Antibody replacements against ribosomal protein bL21

The target is bL21, a protein of the large subunit of the bacterial ribosome.

Target sequence: MYAVIKTGGKQYRVQEGDTLRVEKLDGNVGDEITISEVLMIGGETPKVGLPFVESASVVARIVEHGRGRKVISFKKRPRGWKKIRGHRQPYTALKIEKIVG

The binder is an antibody Fv, with residues numbered sequentially along each of its heavy and light chains.

Starting sequences: VH: DVQLQESGPSLVKPSQTLSLTCSVTGDSIEDGFWSWIRKFPGNRLEYMGFVYDEDMTDYNPSLKSRISITRDTSKNQYYLDLNSVTTEDTATYYCANLQTGYWGQGTLVTVSA VL: DIVLTQSPATLSVTPGNSVSLSCRASQSVSSYLHWYQQKSHESPRLLIKYASKLESGIPSRFSGSGSGTDFTLSINSVETEDFGMYFCQQQQKSPFTFGGGTKLEIK

Co-folded model of the target and the binder:
Amino acid sequence: MYAVIKTGGKQYRVQEGDTLRVEKLDGNVGDEITISEVLMIGGETPKVGLPFVESASVVARIVEHGRGRKVISFKKRPRGWKKIRGHRQPYTALKIEKIVG
Amino acid sequence: DVQLQESGPSLVKPSQTLSLTCSVTGDSIEDGFWSWIRKFPGNRLEYMGFVYDEDMTDYNPSLKSRISITRDTSKNQYYLDLNSVTTEDTATYYCANLQTGYWGQGTLVTVSA
Amino acid sequence: DIVLTQSPATLSVTPGNSVSLSCRASQSVSSYLHWYQQKSHESPRLLIKYASKLESGIPSRFSGSGSGTDFTLSINSVETEDFGMYFCQQQQKSPFTFGGGTKLEIK
């Protein structure tokens, strides 16, 4: 059984036991969270929401907060050079513990 | 602002493959459950299947191995291929997004010798 | 497959009167039952989602009720623009299925 969830404006295909990086969420490492924006529950006979499968949720645990790849921004300054500025995207790593469908 | 438009032949001979295109504007097909639904004479609607990506498709068991639904994200299009058609496949074919309830206008396909 | 049975097949009504259309499912679909309207030569138009939630832009004279296996679409004070076909639909369990439709026509 798998699901398609939405968090932080992005969609993710997940199964129980998966670990995935999502847009940064509030909470502490070890906290349990529930994601209610479930677009689809898959398997042999899928269910599809309009837009969300309202009875469904995904239970996950925060396992890490971190920063991902370096994102380089390019800015024009009033005087002198165009400046290259590094920035790493914040993320939260989630362990998918249960899909409730 | 999301629009779906079906295109393809209006006449197909028995035993051939029916191939249709759905062109989507106003949204990207990279996300969503993009489906084909057909309406037979007599107003009966039949869900045919959906595509989400190459590894996530769903097909009506009544169509079994005759059906393929695929997509091309670079063209923002998705496709229906229905093999080995018979006159019983004569219907109006709709593309539709199952998460929004938006449908195309439909295209009539007649299967006749 | 979940069979959706709509009744009546045809419903004749004088504009201004109210009507109810029935949809019955062969097994429970909880509240995951949607209603569409389709007029001649048009695409289906979503009216009600999840049995009772009115879609944006749909007139408030439309309403829906029910859960499990028995569902009703109600039209209060039918207008001439409301004549056409009405379908119920479920996407709780693939293959997704539609009712046979109710034709709403002028009496």
């Amino acid at each position: 059984m798998y699901a398609v969830i939405k968090t932080g404006g992005k969609q993710y295909r997940v199964q129980e036991g998966d670990t995935l990086r999502v847009e940064k969420l509030d909470g502490n490492v070890g906290d349990e969270i529930t994601i209610s924006e479930v677009l689809m529950i898959g398997g042999e006979t899928p269910k599809v929401g309009l837009p969300f499968v309202e009875s469904a949720s995904v239970v996950a645990r925060i396992v890490e907060h971190g920063r991902g790849r370096k994102v380089i921004s390019f800015k024009k300054r009033p005087r002198g050079w165009k400046k290259i500025r590094g920035h790493r995207q914040p993320y939260t790593a989630l362990k998918i513990e249960k899909i409730v469908g | 602002d999301v629009q779906l438009q079906e295109s393809g032949p209006s006449l197909v001979k028995p035993s051939q493959t029916l191939s249709l295109t759905c062109s989507v504007t106003g949204d990207s097909i990279e996300d969503g459950f993009w489906s084909w639904i057909r309406k037979f004479p007599g107003n009966r609607l039949e869900y045919m299947g959906f595509v989400y990506d190459e590894d996530m498709t769903d097909y009506n068991p009544s169509l079994k191995s005759r059906i393929s639904i695929t997509r091309d994200t670079s063209k923002n299009q998705y496709y229906l291929d229905l093999n080995s058609v018979t006159t019983e496949d004569t219907a109006t074919y709709y593309c539709a997004n199952l998460q929004t309830g938006y449908w195309g206008q439909g295209t009539l396909v007649t299967v006749s010798a | 497959d979940i069979v959706l049975t709509q009744s009546p097949a045809t419903l004749s009504v004088t504009p201004g009167n109210s009507v109810s259309l029935s949809c019955r499912a062969s097994q429970s679909v909880s509240s995951y039952l949607h209603w569409y309207q389709q007029k001649s030569h048009e695409s289906p138009r979503l009216l009600i989602k999840y049995a009772s939630k009115l879609e944006s832009g749909i007139p408030s004279r439309f309403s829906g009720s029910g859960s499990g296996t028995d569902f009703t679409l109600s039209i209060n004070s039918v207008e001439t623009e409301d004549f056409g076909m009405y379908f119920c639909q479920q996407q709780q369990k693939s293959p997704f299925t539609f009712g046979g439709g109710t034709k709403l026509e002028i009496k």

The site on the target combines strand residues (Tyr2, Val4, Gln11, Arg13, Leu39 and Met40) with a loop running from Thr45 to Ser55. All structures and binding outcomes here are computed rather than measured. Each variant is compared with the parent sequence, meaning the best design up to that point, which stays in place unless a variant beats it.

Relative to the parent sequence, would light S94Q be expected to raise or lower binding?

Result: Lower it, most likely. Ser94, in CDR-L3, rests against target Thr45 and shares a backbone-to-backbone hydrogen bond with target Pro46. Glutamine touches Pro46 but loses both original interactions, and heavy Phe50 and Asp58 also lose contact with that proline. The longer side chain probably keeps the two backbones from meeting.

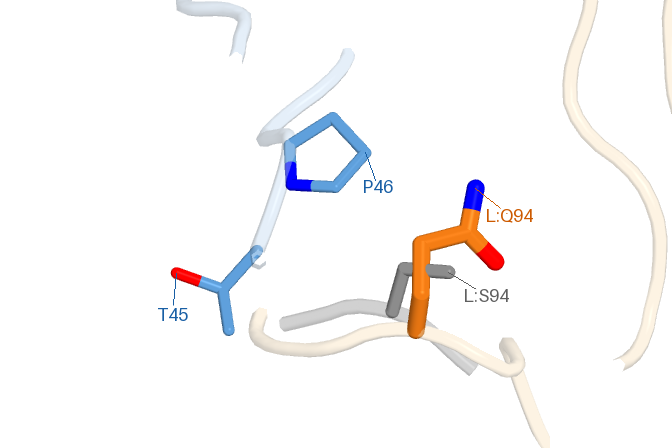
Light S94Q beside target Thr45 and Pro46, with the old side chain gray, the new one orange and target residues blue. These views use one predicted model apiece and draw its polar contacts as dashes; only those that persist from model to model count as bonds in the text.

Is the heavy M56Q variant predicted to strengthen or weaken binding?

Result: Predicted to weaken it greatly. Met56, in CDR-H2, lies across target Tyr2, Val4, Arg13 and Met40. With glutamine, no reliable complex emerges. The two side chains are similar in length, so the likely problem is a polar amide on a largely hydrophobic patch.

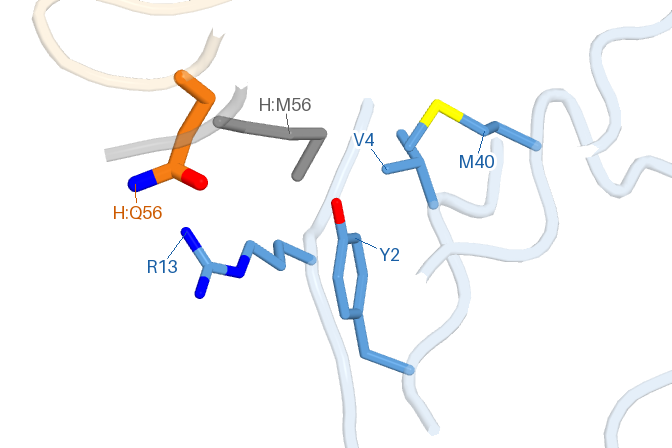
Heavy M56Q with target Tyr2, Val4, Arg13 and Met40.

True or false: heavy G32E would outperform the parent sequence in predicted binding.

Result: False, it would fall far short. Gly32, in CDR-H1, only grazes target Gln11, and the glutamate variant has no dependable binding mode. So faint a contact does not explain the loss. The loop may need glycine's flexibility or lack room for a charged side chain.

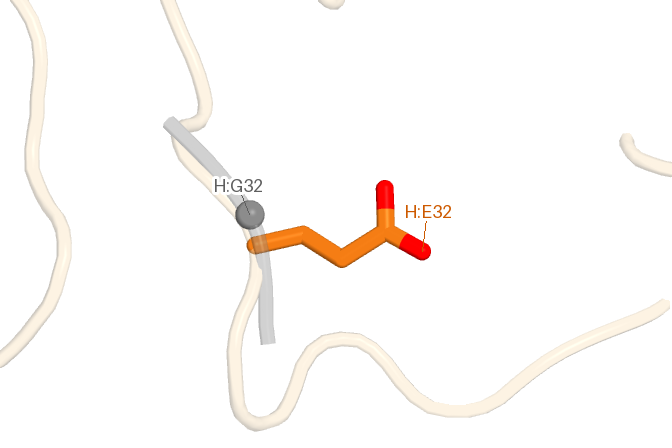
Heavy G32E, with no target residue near enough to be drawn.

Sort heavy D31H into one of three bins: stronger binder, weaker binder or no change.

Result: No appreciable change is predicted. Aspartate and histidine both lean on target Gln11, which suggests that this CDR-H1 contact needs neither a negative charge nor a precise shape. The parent sequence keeps Asp31.

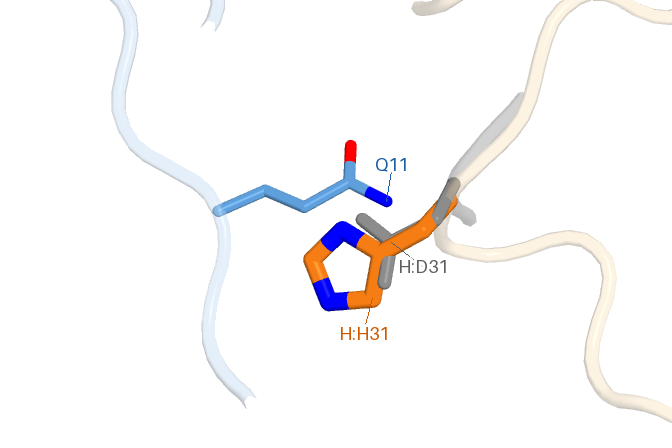
Heavy D31H next to target Gln11.

Does light Y50L improve predicted binding, or is it a liability?

Result: It is a severe predicted liability. Tyr50, in CDR-L2, hydrogen-bonds to the backbone of target Leu50 and Phe52 while lying against target Leu50 and Glu54. The leucine variant finds no convincing placement. Leucine is hydrophobic but has neither the broad ring nor the hydroxyl, and either could matter for holding this loop.

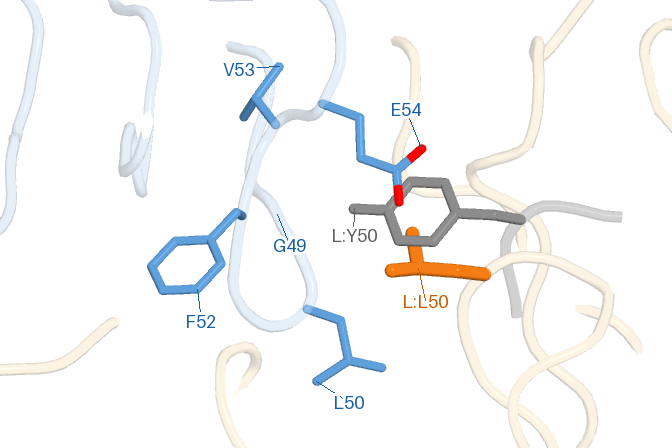
Light Y50L with target Gly49, Leu50, Phe52, Val53 and Glu54.

Would light F96L be expected to raise or lower binding relative to the parent sequence?

Result: Neither; it would likely leave binding about the same. Phe96, in CDR-L3, touches target Pro46 and Val48, whereas leucine makes no lasting contact. Light Gln91 also loses its backbone-to-backbone bond with target Val48. New contacts, from heavy Phe50 to target Met40 and light Ser94 to target Pro46, may compensate. Phe96 stays.

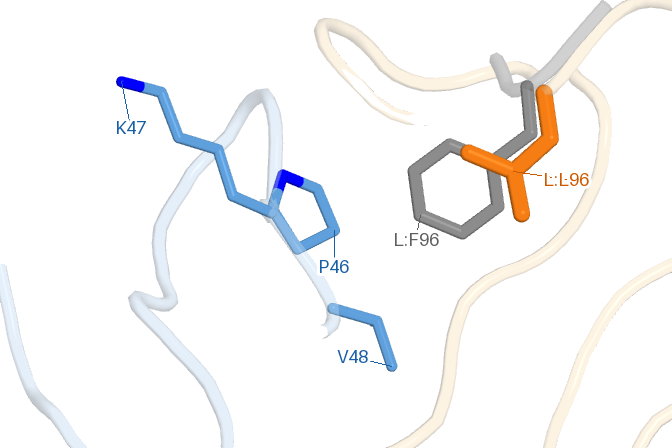
Light F96L beside target Pro46, Lys47 and Val48.

Is heavy D31N + light Q92Y + light S94A predicted to strengthen or weaken binding?

Result: Predicted to strengthen it, and this variant becomes the parent sequence. Heavy Asn31 still meets target Gln11, and light Tyr92 takes over the contact with target Lys47. Light Ala94 preserves the backbone bond to target Pro46 and now nestles against both Thr45 and Pro46, although heavy Phe50 loses touch with the proline. A ring suits lysine's long hydrocarbon stem and a methyl suits a close approach, but the gain cannot be assigned to any one replacement.

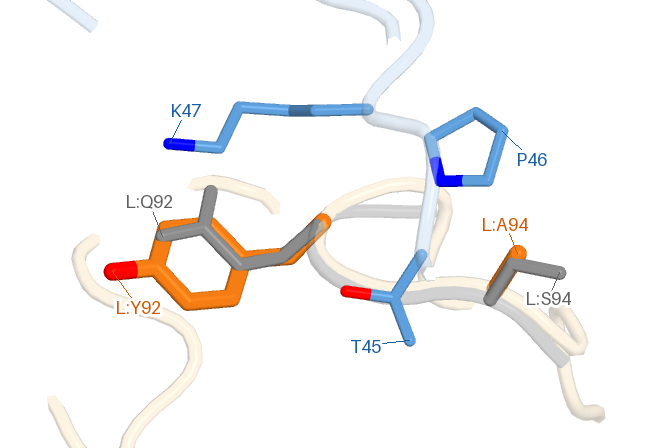
Light S94A and Q92Y with target Thr45, Pro46 and Lys47.

True or false: heavy G101F + light Y92R + light A94Q would outperform the parent sequence in predicted binding.

Result: False, it would do far worse. Heavy Gly101, in CDR-H3, brushes target Leu50, but phenylalanine finds no consistent partner. Light Arg92 leaves target Lys47 for a salt bridge with Glu54. Light Gln94 hydrogen-bonds to the backbone of target Pro46 and Val48, but the backbone-to-backbone pairing is gone. The antibody shifts, and the heavy chain loses contacts with target Gln11, Pro46 and Val48. The new bonds apparently do not repay the disturbed fit, though the blame cannot be divided among the replacements.

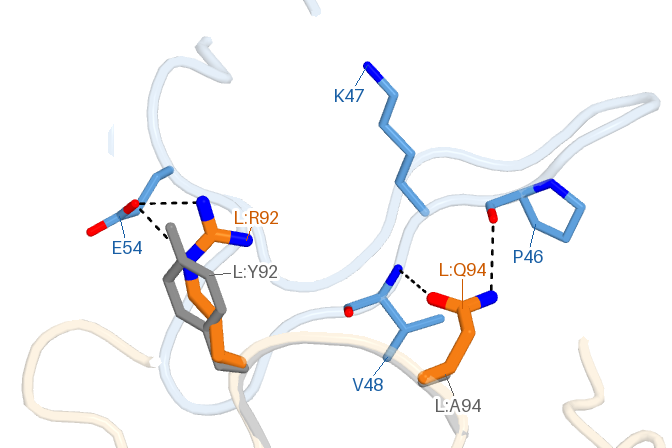
Light A94Q and Y92R with target Pro46, Lys47, Val48 and Glu54, the old binder superimposed on the new pose.

Which bin does heavy F50I belong in: stronger binder, weaker binder or no change?

Result: A much weaker binder, by prediction. Phe50, in CDR-H2, presses against target Val48, and with isoleucine the complex cannot be placed with confidence. Hydrophobicity alone seems insufficient here. The flat ring may supply reach or support its neighbors in a way that a branched chain cannot.

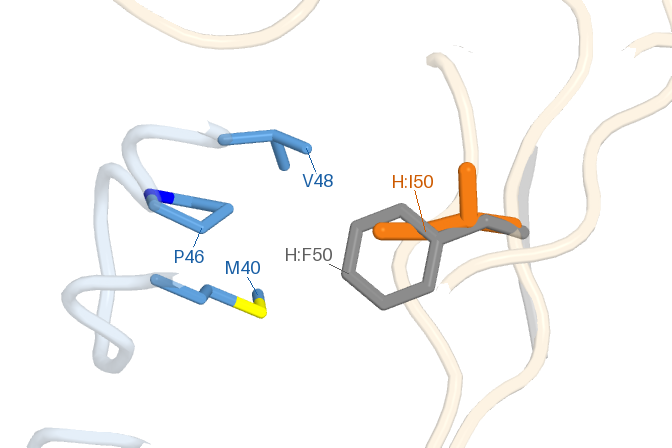
Heavy F50I with target Met40, Pro46 and Val48.

Does heavy F33L improve predicted binding, or is it a liability?

Result: It is a predicted liability. Phe33, in CDR-H1, spans target Val4, Met40 and Val48, linking the strands to the loop. Leucine keeps the latter two but misses Val4. Heavy Phe50 and Gln99 pick up contacts, yet these do not appear to make up for the smaller side chain.

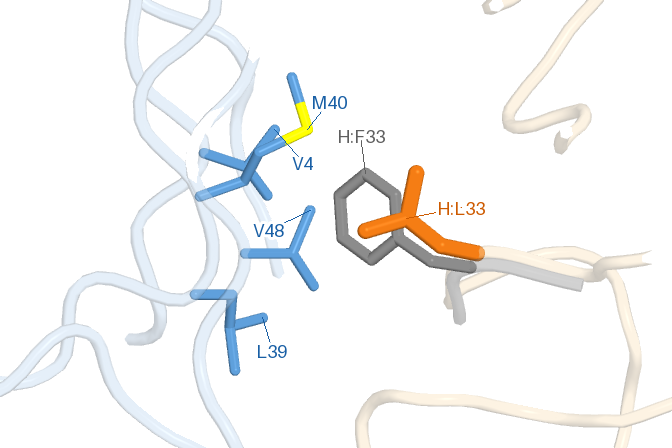
Heavy F33L among target Val4, Leu39, Met40 and Val48.

Relative to the parent sequence, would heavy N31I + heavy Y52R + light K49N be expected to raise or lower binding?

Result: Lower it sharply, most likely. In the parent, heavy Asn31 touches target Gln11, heavy Tyr52 covers target Val4 and hydrogen-bonds to Gln11, and light framework Lys49 flanks target Leu50. The variant yields no trustworthy complex. Putting arginine beside a hydrophobic valine and near target Arg13 is a plausible cause, but the other replacements may contribute.

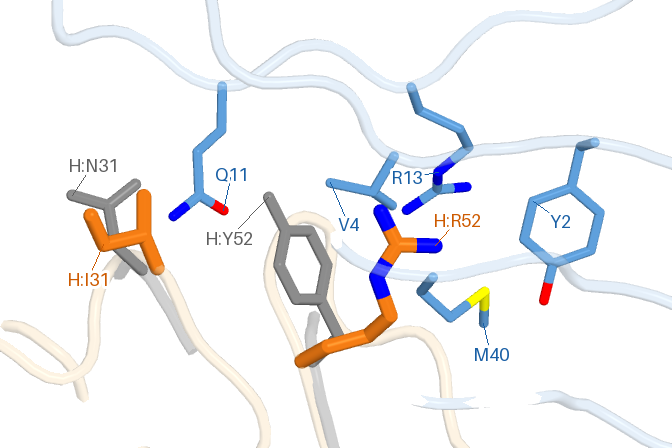
Heavy Y52R and N31I, superimposed on the parent's pose, with target Tyr2, Val4, Gln11, Arg13 and Met40.

Is the light K93L variant predicted to strengthen or weaken binding?

Result: Predicted to weaken it. Lys93, in CDR-L3, lies against target Thr45, while leucine makes only glancing contact with Thr45 and Pro46. Lysine forms no salt bridge here, so its advantage may come from length and flexibility.

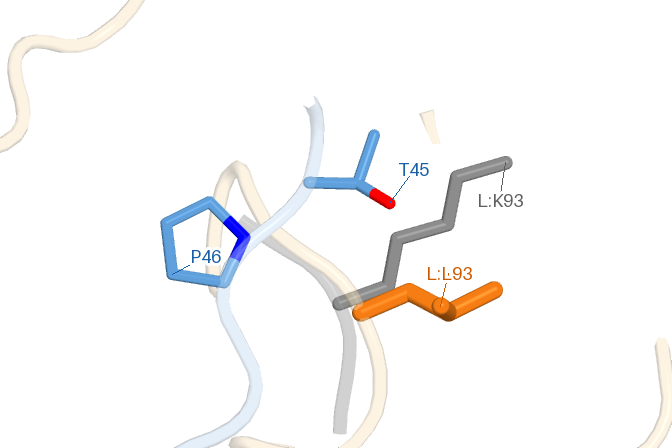
Light K93L near target Thr45 and Pro46.

True or false: heavy F50L + heavy T100D + light F96L would outperform the parent sequence in predicted binding.

Result: False, it would trail by a wide margin, with no credible docking. The variant removes both the heavy Phe50 and light Phe96 rings from target Val48, and puts a charge where heavy Thr100 skims target Leu50. Light F96L alone was tolerated in an earlier parent, so suspicion falls on the heavy replacements or on losing both rings together.

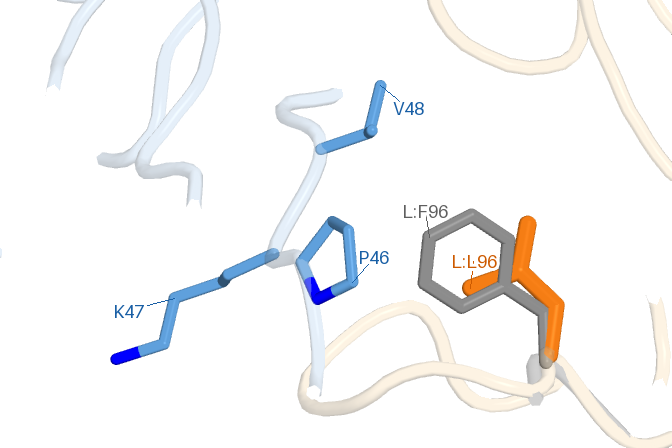
Light F96L, superimposed on the parent's pose, with target Pro46, Lys47 and Val48.

Sort heavy Y52D as a stronger binder, a weaker binder or no change.

Result: A far weaker predicted binder, with no well-defined complex. Tyr52, in CDR-H2, offers a ring to target Val4 and a hydrogen bond to Gln11. Aspartate is probably too short and polar to do both. Variants with either charge here fare badly, consistent with a need for an uncharged aromatic.

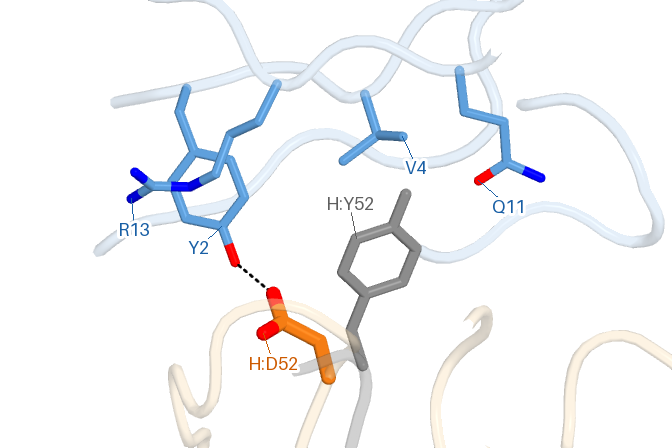
Heavy Y52D with target Tyr2, Val4, Gln11 and Arg13.

In the current parent sequence, does heavy G32E improve predicted binding, or is it a liability?

Result: It is again a severe predicted liability. Gly32 still scarcely reaches target Gln11, and glutamate again leaves the binding mode unresolved. The same outcome beside either heavy Asp31 or Asn31 argues against simple repulsion between neighboring acids and points toward loop shape or crowding.

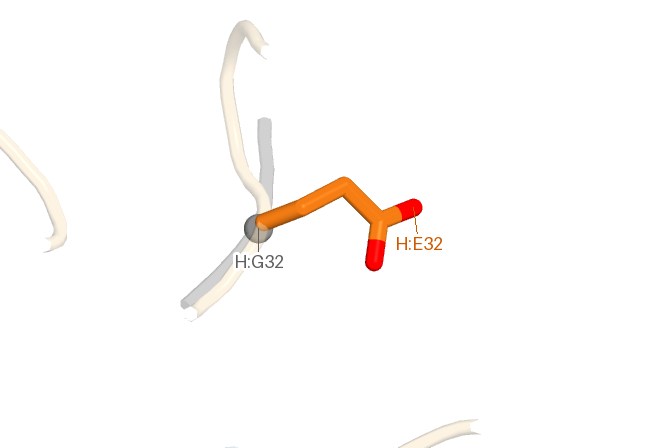
Heavy G32E, shown without target residues because none lies close enough.

Would heavy Q99N be expected to raise or lower binding relative to the parent sequence?

Result: Raise it, most likely, and Asn99 is carried forward. Gln99, in CDR-H3, simply rests on target Leu39. Asparagine keeps that contact and adds hydrogen bonds to the backbone of target Leu39, Gly49 and Pro51, while light Tyr32 gains contact with target Lys47. One methylene fewer seems to put the amide where the backbone can use it.

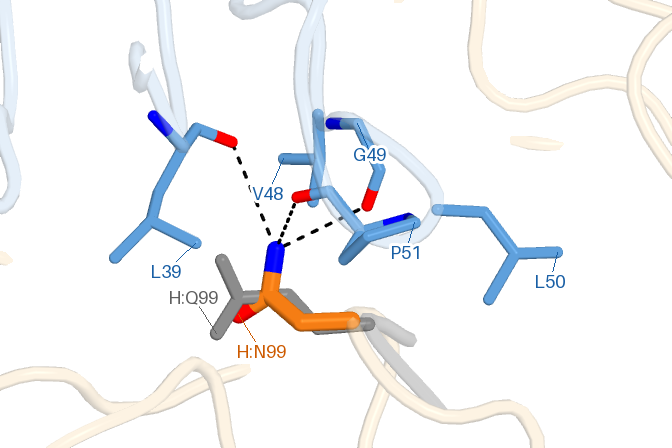
Heavy Q99N with target Leu39, Val48, Gly49, Leu50 and Pro51.

Is the heavy F33Q variant predicted to strengthen or weaken binding?

Result: Predicted to weaken it drastically. Glutamine replaces the ring that sits among target Val4, Met40 and Val48, and no reliable arrangement remains. Leucine cost less at this position, suggesting that hydrophobic character matters most and that the ring's size adds to it.

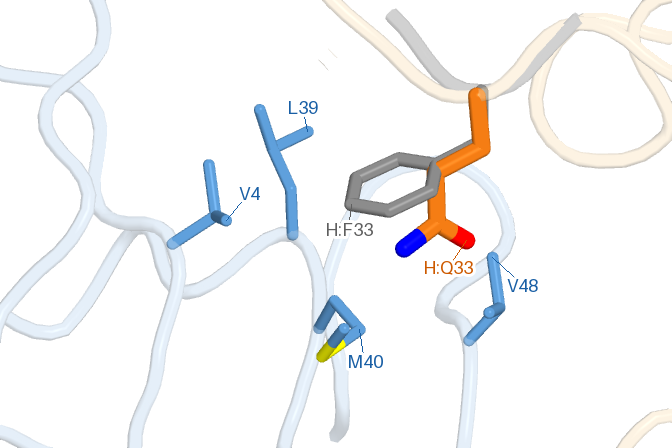
Heavy F33Q, superimposed on the parent's pose, with target Val4, Leu39, Met40 and Val48.

True or false: heavy M56I would outperform the parent sequence in predicted binding.

Result: True, it is predicted to do better, and Ile56 is kept. Isoleucine retains target Tyr2 and Arg13 but gives up Val4 and Met40. Meanwhile heavy Asp55 gains a salt bridge with target Arg13, and heavy Phe50 gains contact with target Val48. Unlike glutamine, isoleucine keeps the position hydrophobic, and its compact shape may let the neighbors settle more favorably.

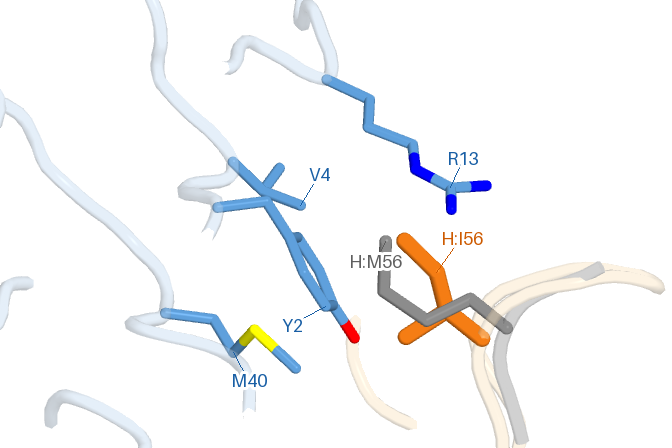
Heavy M56I with target Tyr2, Val4, Arg13 and Met40.

The best design overall carries heavy D31N + M56I + Q99N and light Q92Y + S94A. Its interface is modelled with confidence, and its predicted binding is far better than that of the starting design.

Final sequences: VH: DVQLQESGPSLVKPSQTLSLTCSVTGDSIENGFWSWIRKFPGNRLEYMGFVYDEDITDYNPSLKSRISITRDTSKNQYYLDLNSVTTEDTATYYCANLNTGYWGQGTLVTVSA VL: DIVLTQSPATLSVTPGNSVSLSCRASQSVSSYLHWYQQKSHESPRLLIKYASKLESGIPSRFSGSGSGTDFTLSINSVETEDFGMYFCQQQYKAPFTFGGGTKLEIK

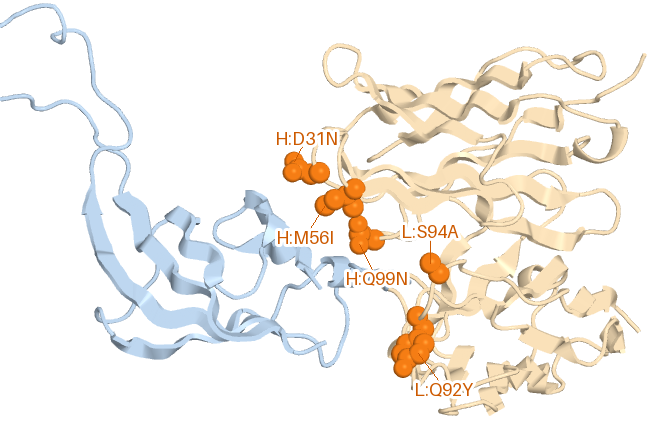
The whole final complex, with the target pale blue, the binder pale orange and side chains that differ from the start as orange spheres.

On the target's strands and around its Val48, the predictions favor aromatic side chains: heavy Phe33 over Val4, Met40 and Val48, heavy Phe50 by Pro46 and Val48, and heavy Tyr52 between Val4 and Gln11. Heavy position 56 does best with a compact hydrophobic residue against target Tyr2 and Arg13, with heavy Asp55 pairing with the arginine.

Along the target's loop, the predictions favor hydrogen bonds to the backbone, from light Tyr50 to Leu50 and Phe52, heavy Asn99 to Gly49 and Pro51, light Gln91 to Val48, and a small residue at light 94 to Pro46. Lysine is preferred to leucine at light 93, and light Tyr92 fits against target Lys47, though its own contribution is untested. Heavy 31 and light 96 show some tolerance.

The changes to avoid, by these predictions, are polar or charged side chains on the hydrophobic patch, aliphatic substitutes for the rings at heavy 33, heavy 50 and light 50, a long side chain at light 94, and glutamate in place of heavy Gly32.